Q: The target is the arginine repressor from Myxococcota, a bacterial regulator of arginine genes; the stretch used here may be one domain of it. Target sequence: MSSTKERRNILRQLLLSGVAGSTQDQLVEALSARGIQTTQSTVSRDLKRLGAQRQARENGTTVYRLEPTTRSDFPAEMVLSVEHNETMIVIRTHVGRAPAVGAELDDMGHPDVLGTIAGDDAVLVIPRSTSRVGALASELLELSKLS
The binder is a minibinder of 94 residues. Starting sequence: SSEERAVKMAKEAVSALGELVGDENVKEFAKKINEEDLSFEEIADKALEVAKKLPLEVQKKLISIFLSIDKLYPGGGSSEAIKKLKEEFKELNQ

The predicted pose of the binder on its target:
Amino acid sequence: MSSTKERRNILRQLLLSGVAGSTQDQLVEALSARGIQTTQSTVSRDLKRLGAQRQARENGTTVYRLEPTTRSDFPAEMVLSVEHNETMIVIRTHVGRAPAVGAELDDMGHPDVLGTIAGDDAVLVIPRSTSRVGALASELLELSKLS
Amino acid sequence: SSEERAVKMAKEAVSALGELVGDENVKEFAKKINEEDLSFEEIADKALEVAKKLPLEVQKKLISIFLSIDKLYPGGGSSEAIKKLKEEFKELNQ
């Protein structure tokens, strides 16, 4: 896994779990506690890529939070089917659309997705844990409006 | 052709798996198949041998990659290697 993708996935999980929001310094410390050394400038760029919302407090500090995704940004209309076995998920797409579906899955930063591989008309989704394959596939079916 | 698509996806998937799980046997396998001009059947046959050296969870992932690619791009010829991978996958998953 690329260190940039790993850092962003952990950062996404930290933001989703934080009810009150976190400062950039708190996020750098939280990443360090998980073995990821980084800088505030790197975290700032990651926050922009994740679409994290800024909230200024009265004392002048800025905290960041990420709304849980219930978004219709997922390109559901491009997906034809979602199937799985005990370890892998296969998404079939319209020809030429698999890269867009794979990119959206990567950008979503789902904690159960280790990575994706897109061909022309299919995406292989590599789950982080085999115990969660069925649950992940069900979520992808719902996002694709196929359940 | 379906075989060309299958070979390309196999090279990409094995490379990605090696990096994602950090397994040196998978990384070396990825390097070998990217350097050599192998058919999909030849790559699948080598995958069967490599899988035996892997931790169980990585073994399942590697085998599943090849079974998924075979399903996606049939027509490169079902090989004895794919049949053996199917049998091994069933045994691993009980």
């Amino acid at each position: 896994m690329s260190s940039t993708k790993e850092r962003r996935n952990i950062l996404r999980q930290l933001l989703l779990s934080g009810v009150a929001g976190s400062t950039q310094d708190q996020l750098v410390e939280a990443l360090s506690a998980r073995g990821i050394q980084t800088t505030q400038s790197t975290v700032s760029r990651d926050l922009k890529r994740l679409g994290a919302q800024r909230q200024a407090r009265e004392n002048g500090t800025t905290v960041y939070r990420l709304e849980p995704t219930t978004r219709s940004d997922f390109p559901a209309e491009m997906v034809l089917s979602v199937e799985h076995n005990e370890t892998m998920i296969v998404i079939r797409t319209h020809v030429g659309r698999a890269p867009a579906v794979g990119a959206e899955l990567d950008d979503m930063g789902h904690p159960d997705v280790l990575g994706t591989i897109a061909g022309d008309d299919a995406v292989l989704v590599i789950p982080r844990s085999t115990s969660r394959v069925g649950a992940l596939a069900s979520e992808l079916l719902e996002l694709s409006k196929l359940s | 052709s379906s075989e060309e698509r299958a070979v390309k996806m196999a090279k990409e998937a094995v490379s990605a798996l090696g990096e994602l799980v950090g397994d040196e046997n998978v990384k070396e396998f990825a390097k070998k198949i990217n350097e050599e001009d192998l058919s999909f059947e030849e790559i699948a046959d080598k995958a069967l041998e490599v899988a035996k050296k892997l931790p169980l969870e990585v073994q399942k992932k590697l085998i599943s990659i090849f079974l998924s690619i075979d399903k996606l791009y049939p027509g490169g010829g079902s090989s004895e290697a794919i049949k053996k991978l199917k049998e091994e996958f069933k045994e691993l998953n009980q």
Where does it sit on the target?

A: It covers a patch of strands and the loops beside them. From the binder's helix 1, Met9 rests against the target's Leu124, Ala13 and Ala16 against Ile117, and Leu20 against Leu114. From helix 4, Lys61 meets Ile126, Ser64 hydrogen-bonds to Asn85 and Thr87 and touches Met88, Ile65 also meets Met88, and Leu72 covers Val90, Arg92 and Ala122. Tyr73, in the loop after helix 4, hydrogen-bonds to Asp121, and Phe89 in helix 5 lies on Thr87. Structures and binding outcomes alike are a model's computed estimates, not laboratory measurements, so whether any design really binds is unknown.

Q: The first round pairs L20Q with I69V. What do those residues do in the template?

A: Leu20, in helix 1, sits against the target's Leu114, while Ile69, in helix 4, only grazes Leu124. With both mutations the design is expected to be a weaker binder, so the template stays. The model finds no settled placement for the variant, so there are no new contacts to read. Glutamine's polar side chain probably suits greasy Leu114 less well, though the pair can't be separated.

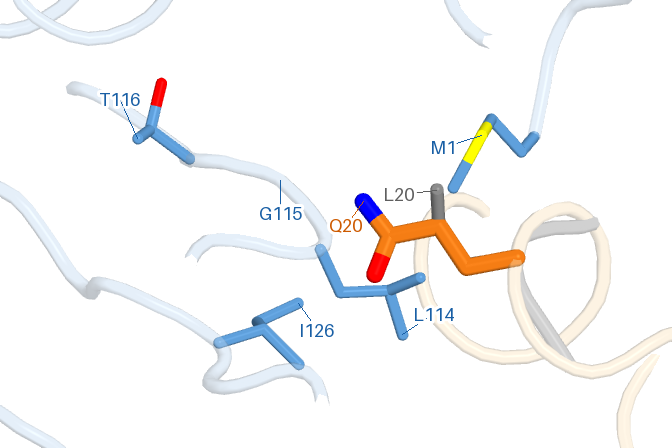
L20Q near the target's Leu114, Gly115 and Ile126, with the old side chain gray, the new one orange and the target blue. The close-ups each come from a single predicted structure, whose polar contacts are dashed; some don't hold up in repeat predictions, and the text doesn't count them.

Q: Next come S64T and L72S, both in helix 4.

A: Ser64 hydrogen-bonds to the target's Asn85 and Thr87 and touches Met88; Leu72 lies over Val90, Arg92 and Ala122. The double mutant is less likely to bind than the template, by the model, and is dropped. Its position on the target is again uncertain. Swapping leucine for small, polar serine probably gives up greasy contact, but S64T may contribute too.

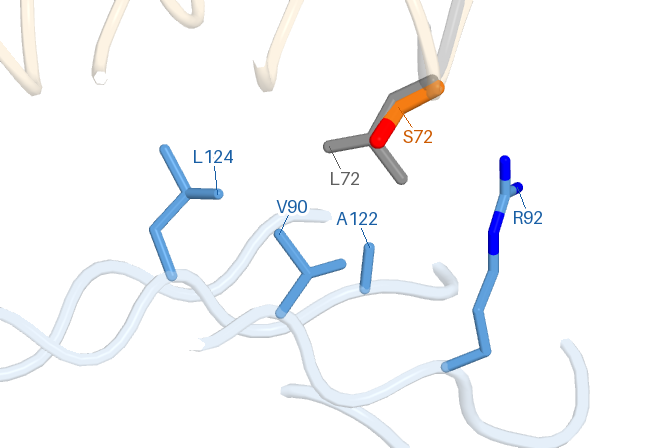
L72S beside the target's Val90, Arg92, Ala122 and Leu124.

Q: What about M9R with E19P, both in helix 1?

A: Met9 rests on the target's Leu124, and Glu19 has no lasting contact with the target. This pair, too, is predicted to bind more weakly, and the template is unchanged. No dependable pose emerges. A charged arginine is probably a poor partner for Leu124, while proline tends to disturb helices; either could matter.

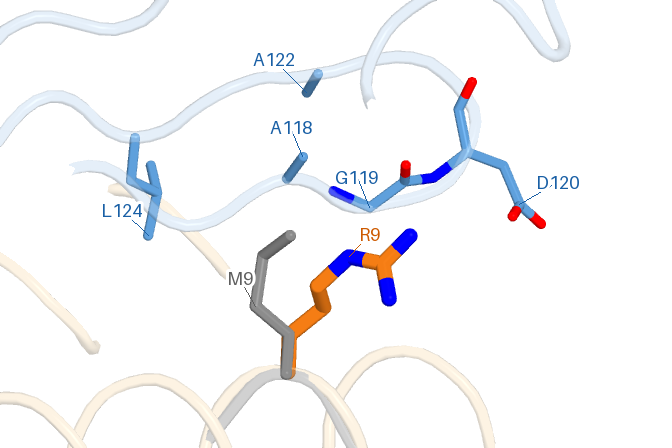
M9R near the target's Ala118, Gly119, Ala122 and Leu124.

Q: The following round returns to Leu20 with L20M, and adds Y73E.

A: Leu20 still covers the target's Leu114, and Tyr73 still hydrogen-bonds to Asp121. Together the mutations make a weaker binder, the model expects, so neither is kept. The variant's pose is not trustworthy. A negative glutamate facing negative Asp121 is the likelier problem, since methionine stays greasy, but the round doesn't prove it.

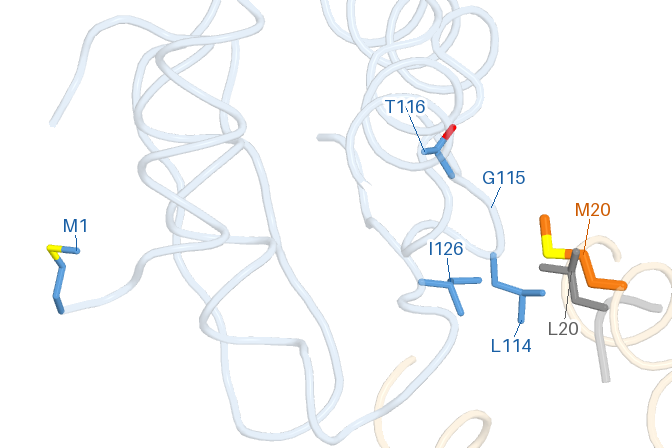
L20M near the target's Leu114, Gly115 and Ile126.

Q: Now K61Y in helix 4, with K86E in helix 5.

A: Lys61 lies against the target's Ile126; Lys86 has no steady contact. This design is expected to be a far stronger binder and becomes the template. Tyr61 now reaches Thr87, Ile126, Pro127 and Thr130, and its side chain hydrogen-bonds to the backbone of Pro127. Glu86 still touches nothing lasting. Tyrosine's large aromatic ring with a polar group probably suits this mixed surface, though K86E came along and its share is unknown.

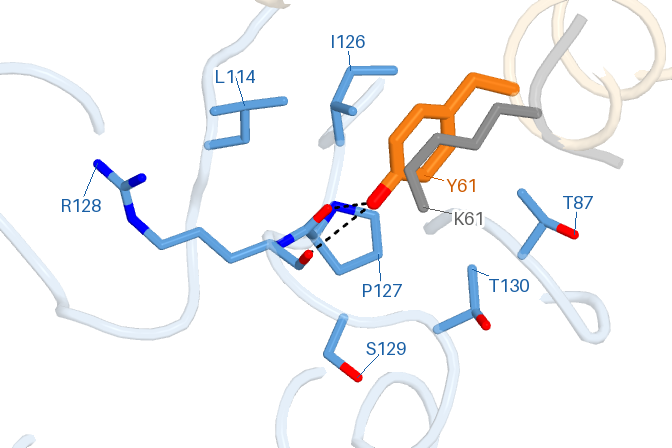
K61Y among the target's Thr87, Ile126, Pro127 and Thr130.

Q: From that template, E19R and S68I are tried.

A: Glu19 has no steady partner on the target, and Ser68, in helix 4, only brushes Asn85, Met88, Val90 and Leu124. The pair is more likely to bind than the template, by the model, and is carried forward. Ile68 settles against Met88, Val90 and Leu124, whereas Arg19 still finds no steady contact. The greasy isoleucine probably matches these greasy neighbours better than serine, but E19R can't be ruled out as a contributor.

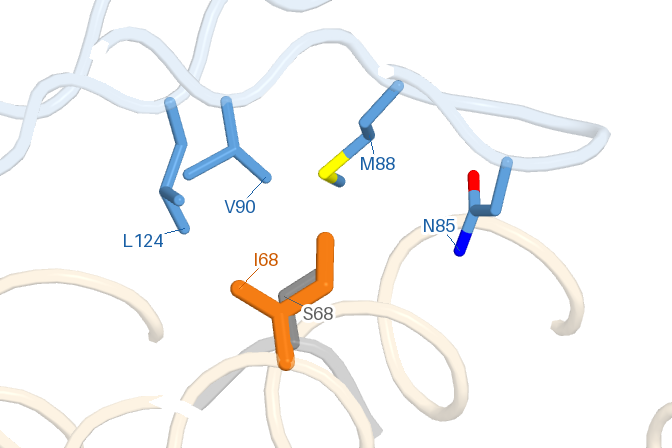
S68I facing the target's Met88, Val90 and Leu124.

Q: Then M9F in helix 1 and F89E in helix 5.

A: Met9 lies on the target's Leu124, and Phe89 on Glu86 and Thr87. With both changed, a stronger binder is expected, and this becomes the template. Phe9 spreads over Ala118, Gly119 and Leu124, while Glu89 just skims Asn85. Elsewhere, the binder's Arg5 gains a salt bridge with Asp120, and Asn93 a hydrogen bond to Glu86. Phenylalanine's larger greasy surface may help at position 9, though the two mutations aren't tested apart.

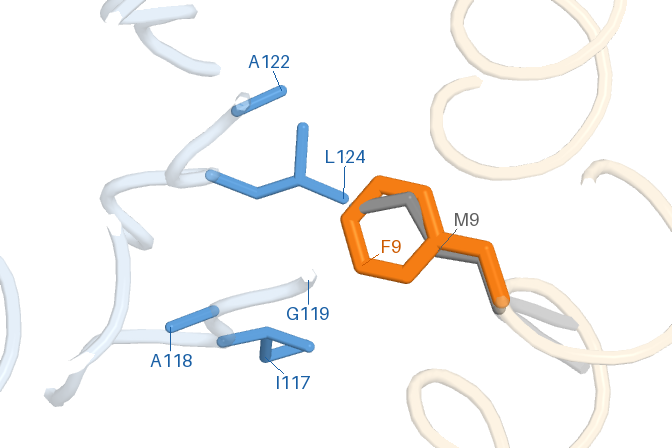
M9F over the target's Ala118, Gly119 and Leu124.

Q: How does the new template take A13L and Y61H?

A: Ala13 sits on the target's Ile117. Tyr61 covers Thr87, Met88, Ile126 and Pro127 and keeps its hydrogen bond to the backbone of Pro127. The double mutant is a far weaker binder in the model's estimate, and the template stands. No reliable pose remains. Histidine is smaller and more polar than tyrosine, which may cost contact here, but the bulkier Leu13 could also be to blame.

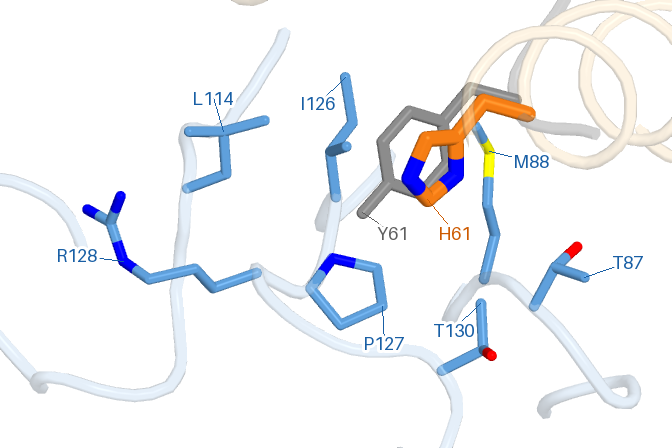
Y61H near the target's Thr87, Met88, Ile126 and Pro127.

Q: F9T and E12D, a turn apart in helix 1?

A: Phe9 lies over the target's Ala118, Gly119 and Leu124, and Glu12 lightly touches Ile117, Ala118 and Gly119. By the model, this version is much less likely to bind, so it is set aside. Neither Thr9 nor Asp12 keeps a steady contact. Threonine is probably too small to replace phenylalanine's greasy surface, although E12D may add to the loss.

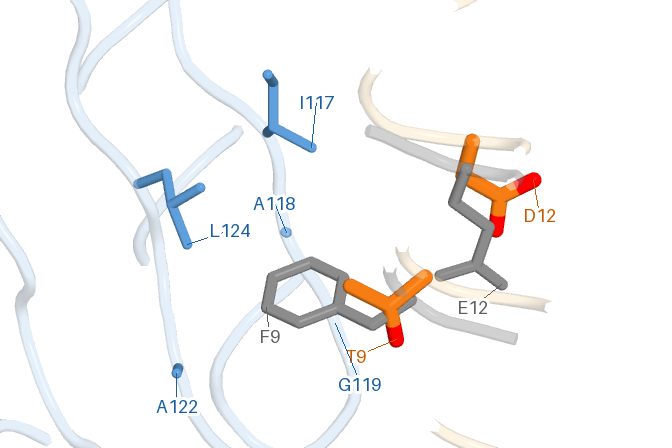
F9T and E12D near the target's Ala118, Gly119 and Leu124.

Q: V21F at the end of helix 1 joins Y73L in the loop.

A: Val21 makes slight contact with the target's Leu114, and Tyr73 hydrogen-bonds to Asp121. The result is expected to be a much weaker binder, and the template is kept. Phe21 does gain a firm hold on Leu114, but Leu73 has no steady contact. Leucine can't replace tyrosine's hydrogen bond, a plausible cause, though V21F could be harmful in its own way.

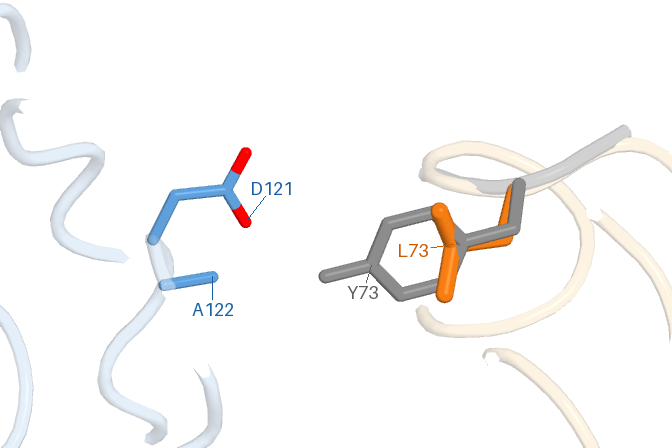
Y73L beside the target's Asp121 and Ala122.

Q: What happens with R5K and E89D?

A: Arg5, in helix 1, forms salt bridges with the target's Asp120 and Asp121; Glu89 skims Asn85. The model sees this version as about as likely to bind, and the template is retained. Lys5 keeps the positive charge but loses steady contact, and Asp89 only brushes Thr87. Asn93 also loses its bond to Glu86. These contacts therefore seem to matter little to the prediction, unless the two mutations offset each other.

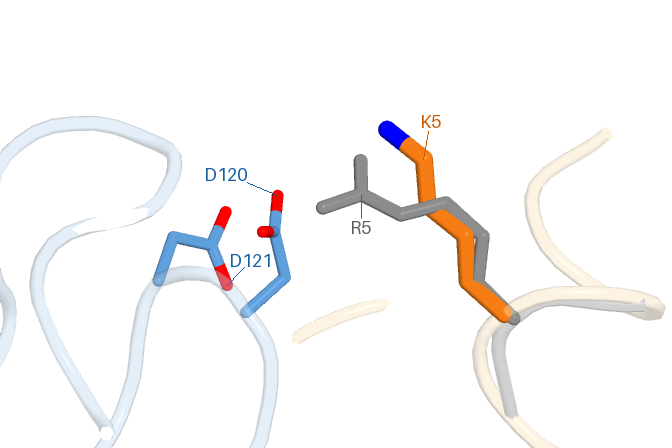
R5K near the target's Asp120 and Asp121.

Q: And E12Q with K71E?

A: Glu12 has light contact with the target's Ile117, Ala118 and Gly119, and Lys71, in helix 4, has none that lasts. Expected binding is practically unchanged, and the template is not replaced. Gln12 touches the same three residues, and Glu71 remains without a steady partner. Arg5 loses its salt bridge with Asp120. With the direct contacts so little altered, a flat result is unsurprising.

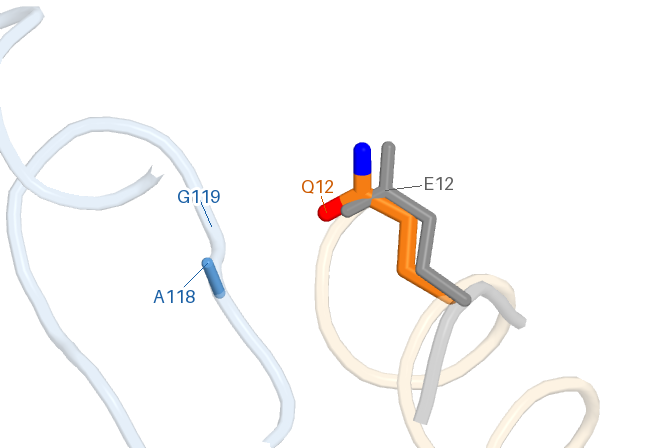
E12Q beside the target's Ala118 and Gly119.

Q: The next mutations are A16M in helix 1 and E57L in helix 4.

A: Ala16 meets the target's Ile117, and Glu57 hydrogen-bonds to Thr130. The pair is predicted to bind about as well as the template, which stays in place. Met16 still covers Ile117, while Leu57 merely grazes Arg128 and Thr130. The lost hydrogen bond may be worth little, or the greasy methionine may make up for it.

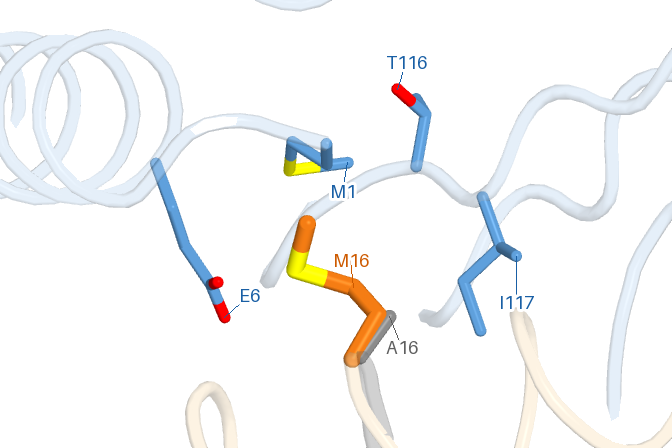
A16M near the target's Thr116 and Ile117.

Q: F9N and E57Q revisit two positions.

A: Phe9 covers the target's Ala118, Gly119 and Leu124, and Glu57 bonds to Thr130. This combination is expected to be a weaker binder and goes no further. Asn9 only skims Gly119, and Gln57 only Arg128. Asparagine is smaller and polar, probably a poor replacement beside Leu124. E57Q may contribute, but even leucine at 57 came with little change in the previous round.

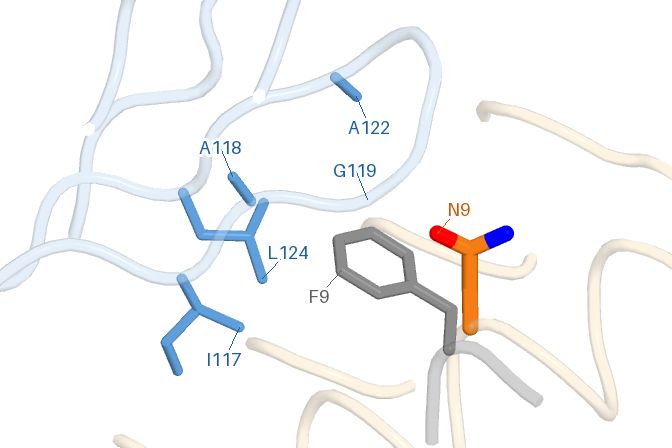
F9N near the target's Ala118, Gly119 and Leu124.

Q: Do I65L and I68F, one helical turn apart in helix 4, fare differently?

A: Ile65 rests on the target's Met88, and Ile68 on Met88, Val90 and Leu124. With both mutations the binder is less likely to bind, by the model, and the template holds. Leu65 has only faint contact with Met88 and Leu124. Phe68 reaches His84 and Asn85 as well as Met88 and Val90, but leaves Leu124. Phenylalanine may be too large for this spot, yet I65L could equally be responsible.

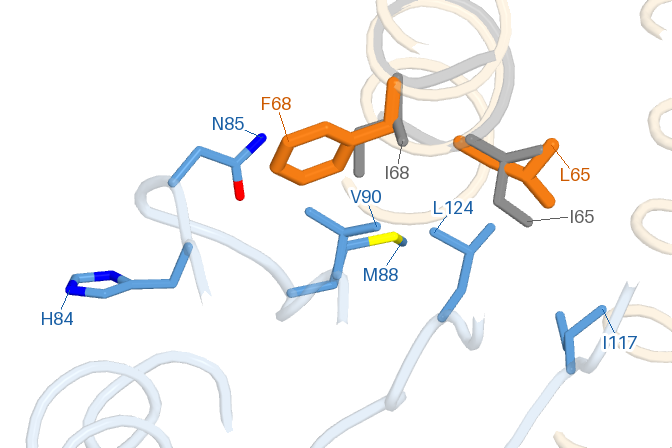
I65L and I68F near the target's Met88, Val90 and Leu124.

Q: E57P and L72E are next.

A: Glu57 hydrogen-bonds to the target's Thr130, and Leu72 covers Arg92 and Ala122. A far weaker binder is expected, so the template stays. Pro57 has no steady contact, while Glu72 gains a salt bridge with Arg92. Arg5 and Leu20 lose their contacts with Asp120 and Leu114. The new salt bridge doesn't explain the drop; proline may disturb the helix, but that is uncertain.

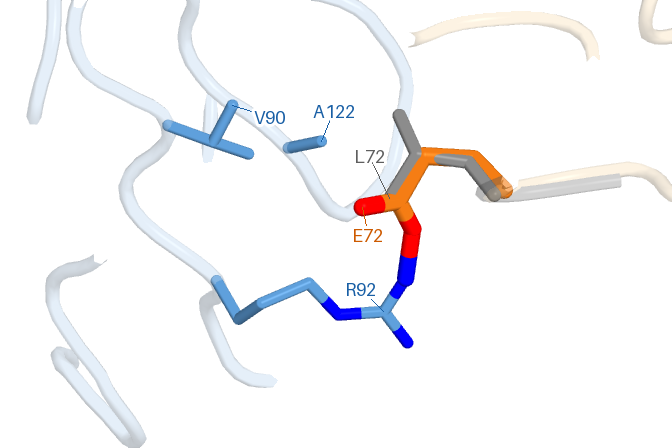
L72E facing the target's Arg92 and Ala122.

Q: What do R5S and F9V do together in helix 1?

A: Arg5 holds the target's Asp120 and Asp121 by salt bridges, and Phe9 lies on Ala118, Gly119 and Leu124. The model rates this version much less likely to bind, and it is discarded. Ser5 and Val9 both lack steady contact, and Tyr73 loses its bond to Asp121. Valine is greasy but smaller than phenylalanine, so lost reach is a plausible cause, alongside the lost charge at position 5.

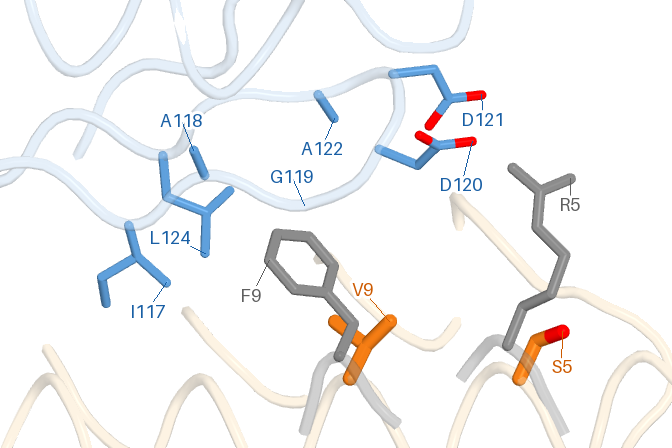
R5S and F9V near the target's Ala118, Asp120, Asp121 and Leu124.

Q: And A16L with S64L?

A: Ala16 touches the target's Ile117; Ser64 hydrogen-bonds to Asn85 and rests on Thr87 and Met88. This pair is expected to be a far weaker binder, leaving the template as it was. The model settles on no clear pose. Leucine at 64 can't hydrogen-bond to Asn85, which may hurt, but A16L is not cleared either.

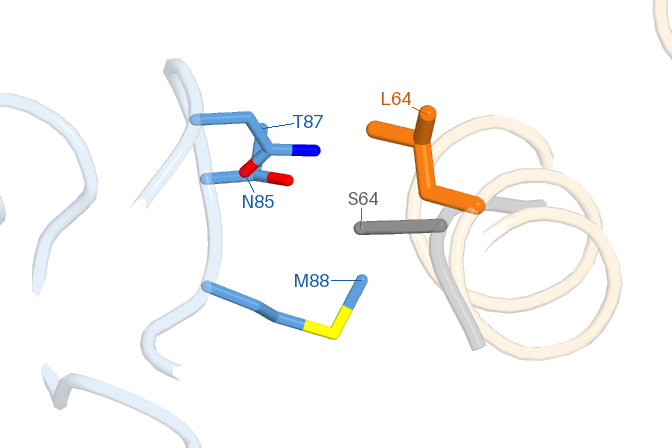
S64L near the target's Asn85, Thr87 and Met88.

Q: Which design ends up best?

A: The template formed by M9F and F89E, which also carries K61Y, K86E, E19R and S68I. It is expected to be a far stronger binder than the starting design. Final sequence: SSEERAVKFAKEAVSALGRLVGDENVKEFAKKINEEDLSFEEIADKALEVAKKLPLEVQKYLISIFLIIDKLYPGGGSSEAIKKLEEEEKELNQ

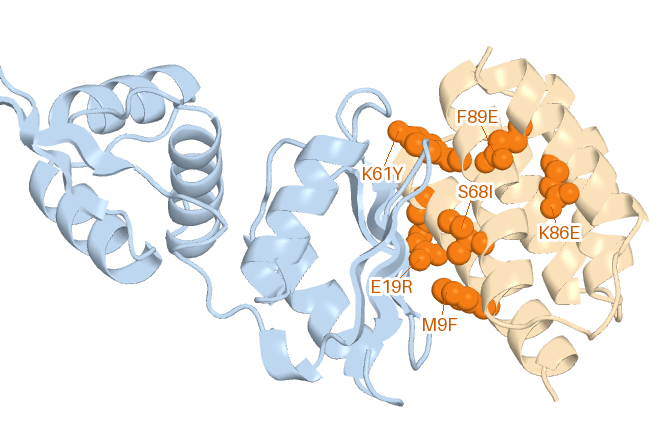
The whole final complex, target pale blue and binder pale orange, with the side chains that differ from the start as orange spheres.

Q: What, then, does this target want from a binder?

A: The predictions favor a greasy core with a few polar contacts around it. At position 9, phenylalanine over the target's Ala118, Gly119 and Leu124 looks best; arginine, threonine, asparagine and valine all came with weaker predictions, each alongside another mutation. Position 61 favors tyrosine, which combines an aromatic ring with a hydrogen bond near Ile126 and Pro127. Position 68 favors isoleucine against Met88, Val90 and Leu124, with serine and phenylalanine both less promising.

Leucine is the safer choice at 20, against Leu114, and at 72, over Arg92 and Ala122. Keeping Ser64 for Asn85 and Tyr73 for Asp121 also seems wise, as every replacement tried there accompanied a weaker prediction. Small alanines suit 13 and 16 beside Ile117, although methionine at 16 appeared tolerable.

Positions 5, 12 and 57 look more forgiving: lysine, glutamine and leucine there came with little change. It seems best to avoid small or polar side chains at 9, negative charge at 72 or 73, and proline within the helices. Since every round changed two residues, these remain leanings rather than proven single effects.